Student: What are the sequences?

Tutor: The target is a Leptospira lipoprotein, possibly just one domain: MQNPLRIIATMTACMIIYCQVNGGSERLVFTQNESDGIVRLQTFVRGKIYPEKNIQNYEFTIDQSENVSGIVQIDSTESDLRVRLLKKGFLLDSERECTNANLGNTYSCKIEIPLLEKGRYRLAVYGHTKANEIDFNLFVGIFGKGYVNVKSADNR

The starting design is a 63-residue minibinder: MTKKERKEFKKNVRFAYRGLRSIGMSDEEAQDFLLDFVIKELGGDEEKMEIIREYIREQMRKS

All structures and outcomes here are computed predictions, not measurements.

Student: Where does the binder sit?

Tutor: Its first helix lies across target strands carrying Phe44, Phe139 and Phe143, bordered by polar Arg40, Gln73, Asp75 and Asn137. The following loop and second helix also make contact.

Student: The first mutant changes Phe15 to Tyr and Gly24 to Lys. What happens?

Tutor: It is predicted to weaken binding greatly, leaving no reliable pose. Binder Phe15 nestles among target Phe44, Leu138 and Phe139, where an added hydroxyl may not fit. Lys24 could also repel target Arg40, which hydrogen-bonds to the backbone of binder Gly24.

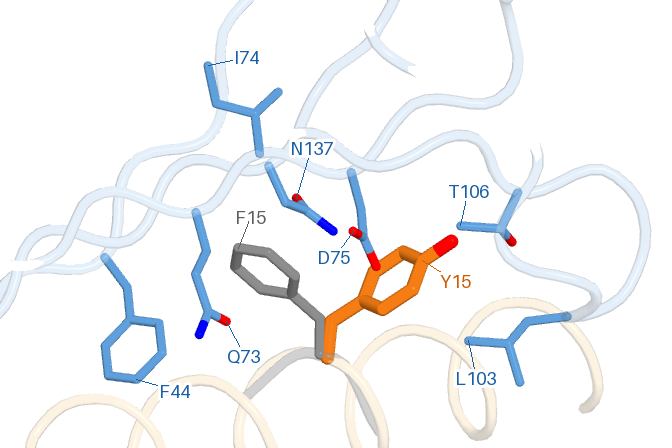
Phe15 to Tyr overlaid on the starting pose near target Phe44, Gln73 and Asp75, with the old side chain gray, the new orange and target residues blue. Here and below, any dashes link polar atoms that lie close in one sampled model; the text goes by what most predictions agree on, which may be fewer bonds.

Student: And Ala16 to Gly with Ser22 to Ile?

Tutor: Expect much reduced affinity, with the placement uncertain. Glycine removes the methyl resting on target Phe44 and tends to loosen helices. Isoleucine cannot make serine's hydrogen bond to target Gln73.

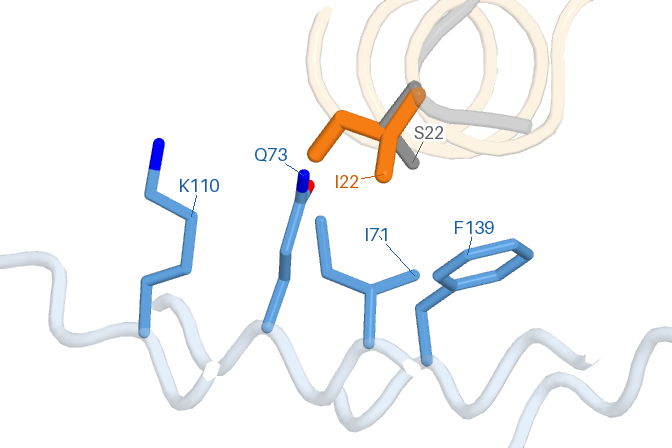
Ser22 to Ile, overlaid near target Ile71 and Gln73.

Student: What about Arg18 to Phe with Glu29 to Lys?

Tutor: These are predicted to impair binding severely. No dependable complex emerges, but phenylalanine cannot replace arginine's salt bridge to target Asp75. The charge reversal also threatens binder Glu29's hydrogen bond to target Ser35.

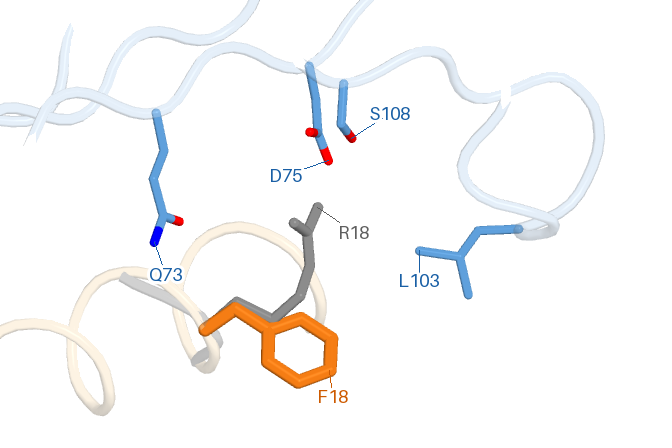
Arg18 to Phe, overlaid near target Gln73 and Asp75.

Student: Phe15 to Met and Ser22 to Leu?

Tutor: Predicted binding diminishes sharply, and the pose is unresolved. Flexible methionine may fill the flat ring's space poorly, while leucine gives up the hydroxyl that bonds to target Gln73.

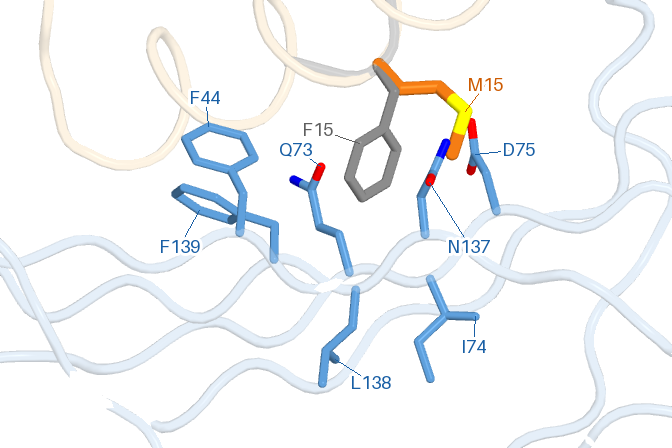
Phe15 to Met, overlaid near target Phe44 and Phe139.

Student: How do Gly19 to Tyr and Gly24 to Gln fare?

Tutor: They are expected to reduce affinity greatly, with no convincing placement. Binder Gly19 just brushes target Gln73 and Phe139, so a large ring might prop the helix off the surface. The loop swap's share is unknown.

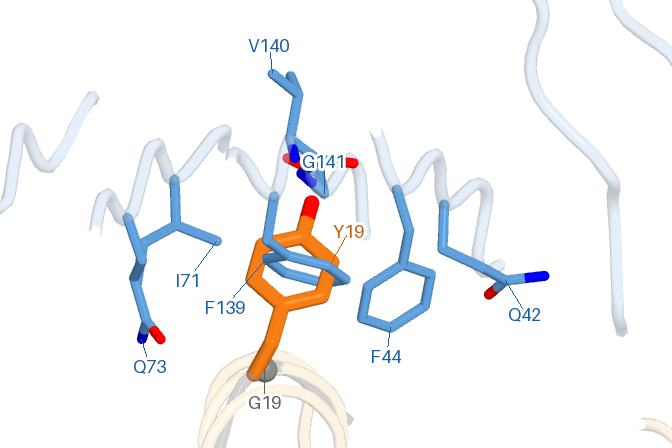
Gly19 to Tyr, overlaid near target Gln73 and Phe139.

Student: Suppose Asn12 goes to Gln and Phe15 to Tyr.

Tutor: That is predicted to weaken binding drastically, again without a trustworthy pose. Glutamine's extra length may spoil the hydrogen bond to target Asn137. Tyr15 recurs as a suspect, though it is never tested alone.

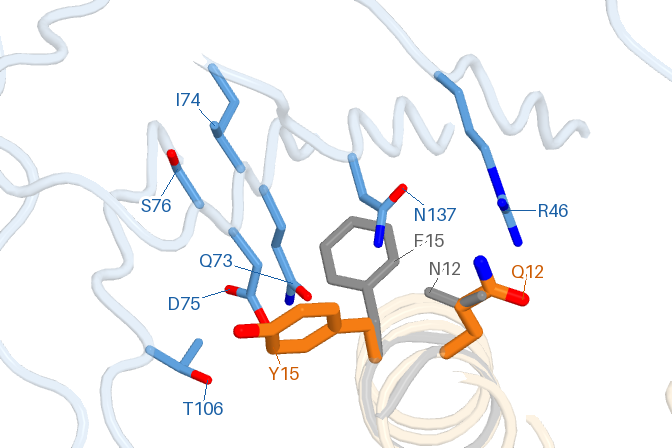
Phe15 to Tyr and Asn12 to Gln, overlaid near target Asp75 and Asn137.

Student: What of Lys11 to Phe with Phe15 to His?

Tutor: The pair is predicted to improve binding and becomes the current lead. Binder Lys11 has no lasting contact, whereas Phe11 lies against target Asp75, Ser76, Thr77 and Thr106. His15 keeps a ring against target Leu138 and Phe139 while adding hydrogen bonds to Gln73 and Asp75, which plausibly suits this partly polar patch. The pose shifts, and binder Arg18 settles against target Gln73 and Leu103. The swaps' contributions cannot be separated.

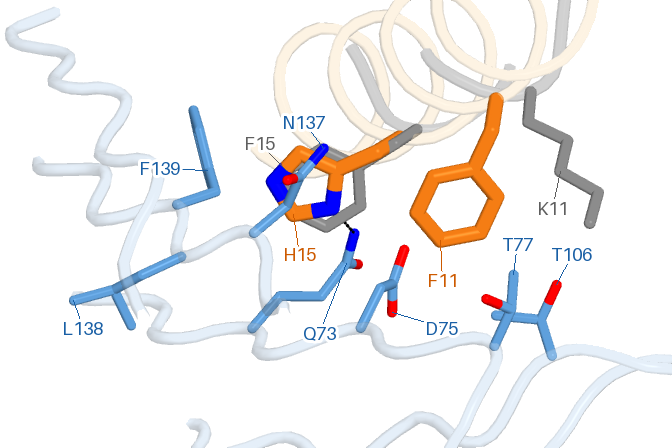
Phe15 to His and Lys11 to Phe, with target Gln73, Asp75, Thr77 and Thr106.

Student: On that lead, Gly19 to Ala and Phe33 to Tyr?

Tutor: Though small, they are predicted to diminish binding heavily, and no firm pose remains. Even a methyl may crowd binder position 19. Alternatively, the hydroxyl may disturb how binder Phe33 sits on target Gln42 and Phe44.

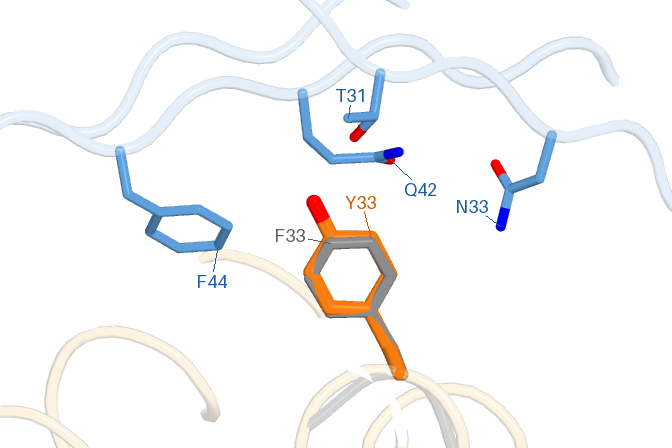
Phe33 to Tyr, overlaid near target Gln42 and Phe44.

Student: Met25 to Gln with Phe33 to Leu?

Tutor: This mutant is expected to reduce affinity. Gln25 leans on target Arg40 as methionine does, but Leu33 loses target Phe44 and only grazes Gln42, suggesting the ring's reach matters. Hydrogen bonds to target Gln73 and Ser35 also disappear.

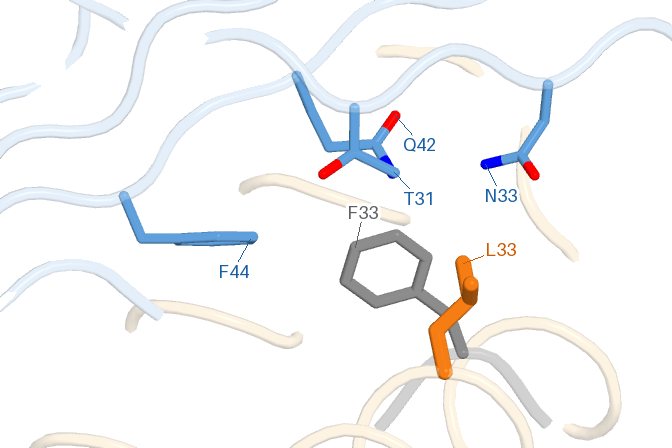
Phe33 to Leu, with target Gln42 and Phe44.

Student: And Ser22 to Gly with Phe33 to Thr?

Tutor: Binding is predicted to weaken. Binder Ser22 rests on target Ile71 in the current lead, and glycine scarcely reaches it. Threonine, like leucine, misses target Phe44. Binder His15 gains backbone-mediated hydrogen bonds, apparently too little compensation.

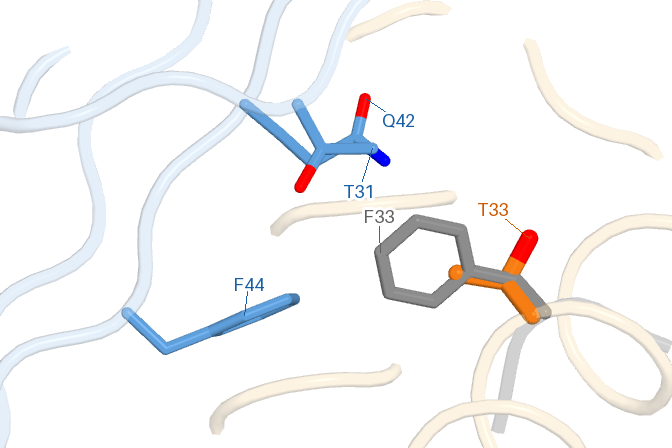
Phe33 to Thr, with target Gln42 and Phe44.

Student: What do Asn12 to Ala and Gly19 to Met do?

Tutor: They are predicted to impair binding badly, with no credible pose. Alanine cannot make asparagine's hydrogen bonds to target Arg46 and Asn137, and methionine again puts bulk where glycine may be needed for close approach.

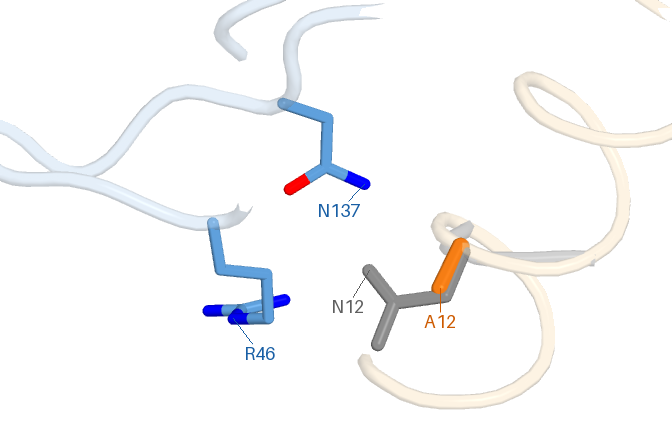
Asn12 to Ala, overlaid near target Arg46 and Asn137.

Student: Phe11 to Ile and Arg18 to Tyr?

Tutor: Expected affinity falls steeply, and the docking is uncertain. Branched isoleucine may cover the patch around target Thr77 less well than a ring. Tyrosine lacks the charge for binder Arg18's salt bridge to target Asp75 and may miss its hydrogen bond to Ser108.

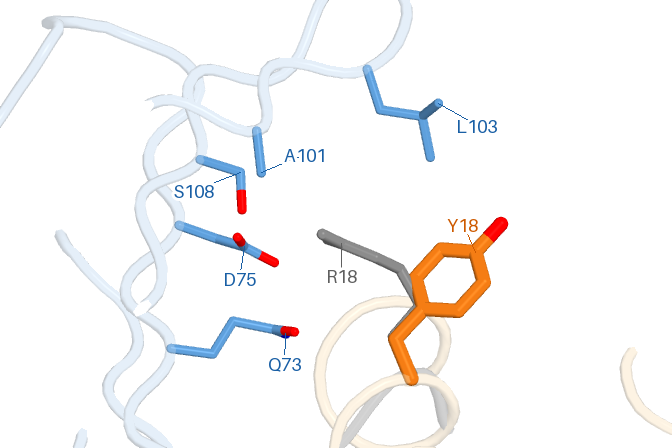
Arg18 to Tyr, overlaid near target Asp75 and Ser108.

Student: How about Phe11 to Leu with Ser22 to Pro?

Tutor: These are predicted to diminish binding greatly, leaving the pose undetermined. Leucine lacks phenylalanine's flat face, but proline could distort the binder's helix beside target Ile71, so this says little about leucine itself.

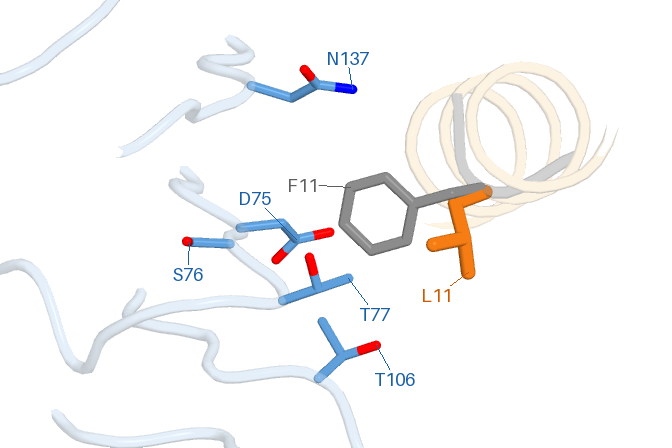
Phe11 to Leu, overlaid near target Thr77 and Thr106.

Student: Phe11 to His and His15 to Tyr?

Tutor: The mutant is predicted to weaken binding severely, with no settled placement. His11 offers a smaller, more polar ring. Tyr15 may be too long to reproduce histidine's hydrogen bonds to target Gln73 and Asp75.

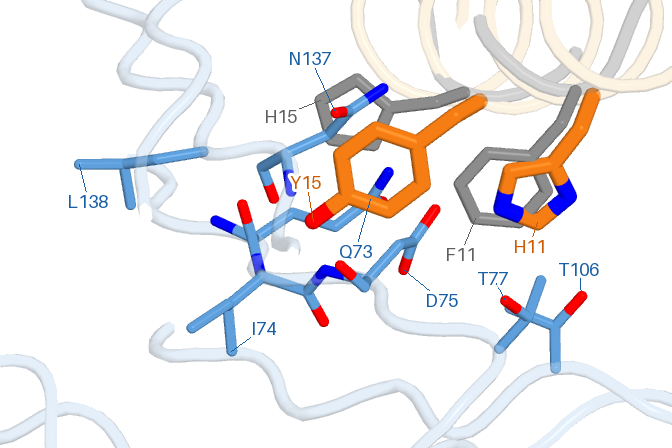
His15 to Tyr and Phe11 to His, overlaid near target Gln73, Asp75 and Thr106.

Student: What about Ser22 to Leu with Met25 to Asn?

Tutor: They are expected to reduce affinity sharply. Leu22 still touches target Ile71, while Asn25 trades packing on target Arg40 for a hydrogen bond to target Asn33. Binder His15 loses its hydrogen bond to target Gln73, and binder Arg18 its packing there, perhaps because leucine crowds that area.

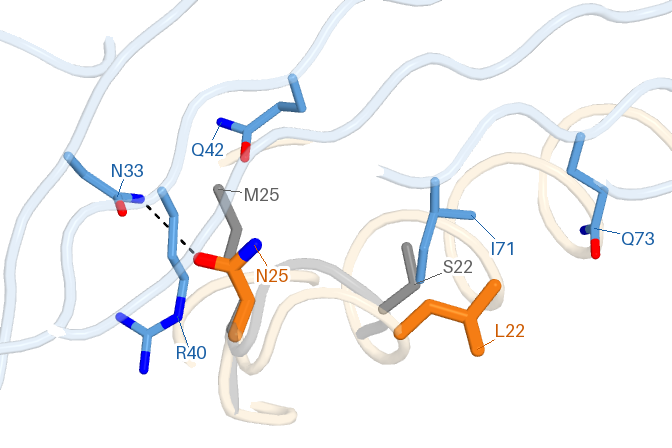
Ser22 to Leu and Met25 to Asn, with the old binder overlaid, near target Asn33, Arg40 and Ile71.

Student: And Gly24 to Gln with Met25 to Phe?

Tutor: Together they are predicted to boost binding, and both carry into the current lead. Gln24 keeps the backbone hydrogen bond to target Arg40 and adds packing on Phe143. Phe25 lies against target Asn33 as well as Arg40, and aromatic rings generally pair well with arginine. Target Arg40 loses its contacts with binder Ile23 but gains a salt bridge to binder Glu29.

Since Gln24 is accommodated here, Tyr19 looks the likelier problem in their earlier pairing, although the background differs.

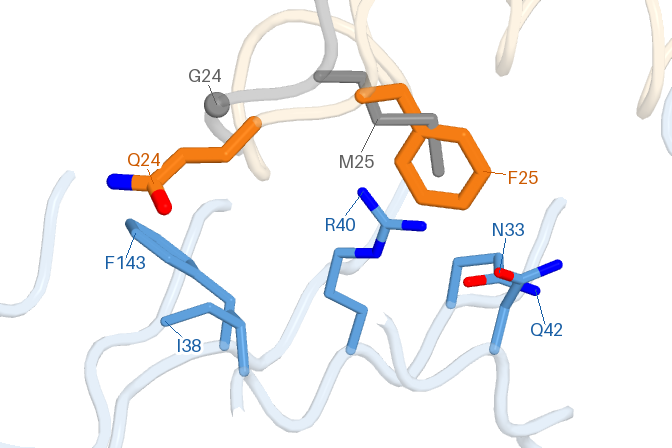
Met25 to Phe and Gly24 to Gln, with target Asn33, Arg40 and Phe143.

Student: From there, Phe11 to His and Asn12 to Arg?

Tutor: That is predicted to impair binding greatly. His11 retains only target Thr106 from phenylalanine's patch. Arg12 drops the hydrogen bond to target Asn137 and brings positive charge near target Arg46, probably causing repulsion.

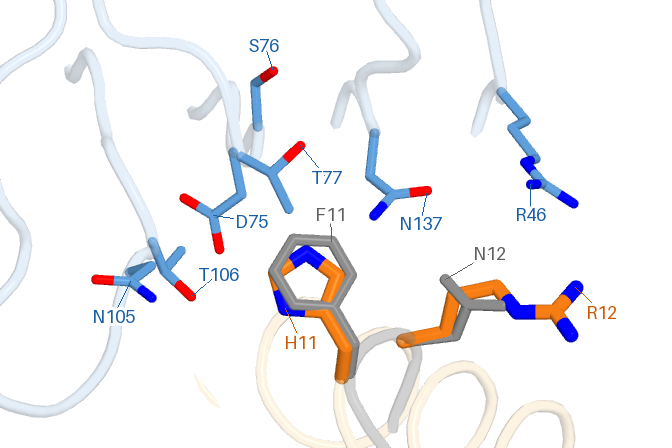
Phe11 to His and Asn12 to Arg, with target Arg46, Thr106 and Asn137.

Student: Lys7 to Tyr with Arg18 to Lys?

Tutor: Predicted binding weakens markedly. Binder Lys7 has no stable partner, and tyrosine merely skims target Asn105. Lys18 keeps target Gln73 and the Asp75 salt bridge but loses the hydrogen bond to Ser108. Arginine's forked tip may matter beyond its charge, though these contacts hardly explain so large a drop.

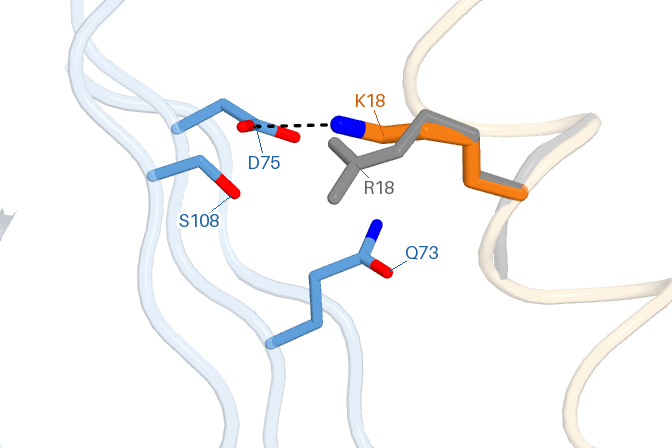
Arg18 to Lys, with target Gln73, Asp75 and Ser108.

Student: Glu29 to Met and Glu41 to Gly?

Tutor: They are expected to reduce affinity greatly, and the binder adopts a different pose. Met29 loses glutamate's hydrogen bond to target Ser35 and salt bridge to Arg40. Binder Glu41 has no steady contact, but glycine might loosen its helix; it only brushes target Asn22 and Glu59 in the new pose.

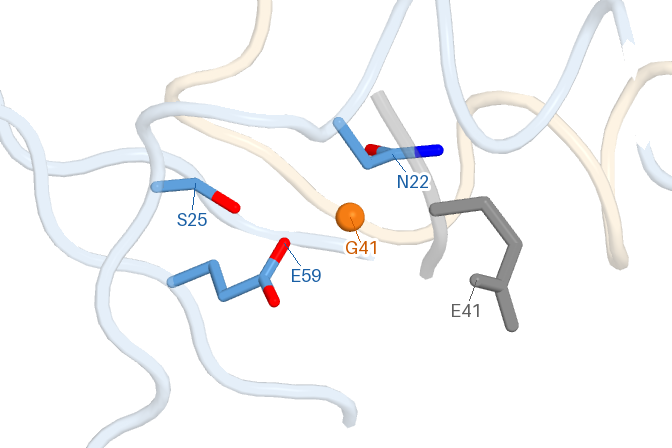
Glu41 to Gly, with the old binder overlaid, near target Asn22 and Glu59.

Student: Which design is best overall?

Tutor: The one with Lys11 to Phe, Phe15 to His, Gly24 to Gln and Met25 to Phe. It is predicted to strengthen binding greatly over the start, with a confidently modelled interface: MTKKERKEFKFNVRHAYRGLRSIQFSDEEAQDFLLDFVIKELGGDEEKMEIIREYIREQMRKS

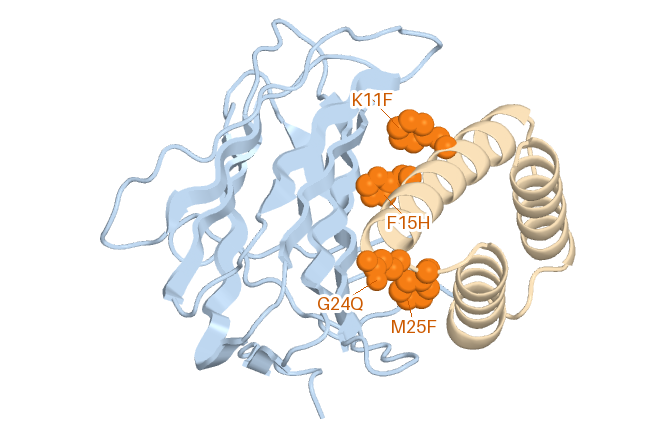
The final complex, with the target pale blue, the binder pale orange and changed side chains as orange spheres.

Student: So what does this target want?

Tutor: Along the binder's first helix, the predictions favor Phe11 over target Thr77 and Thr106, Asn12 bonding to Asn137, His15 combining packing with a hydrogen bond to Asp75, and Arg18 reaching both Asp75 and Ser108. Binder Ala16, Leu20 and Phe33 give nonpolar cover to target Phe44, and binder Ile23 covers target Phe139 and Phe143. Around target Arg40, they favor the binder's Gln24 backbone, aromatic Phe25 and acidic Glu29.

On the binder, they argue against any side chain at 19, tyrosine at 15, bulk or proline at 22, positive charge at 12, and losing the rings at 11 and 33 or the acid at 29. Because every swap comes paired, each of these preferences remains an inference.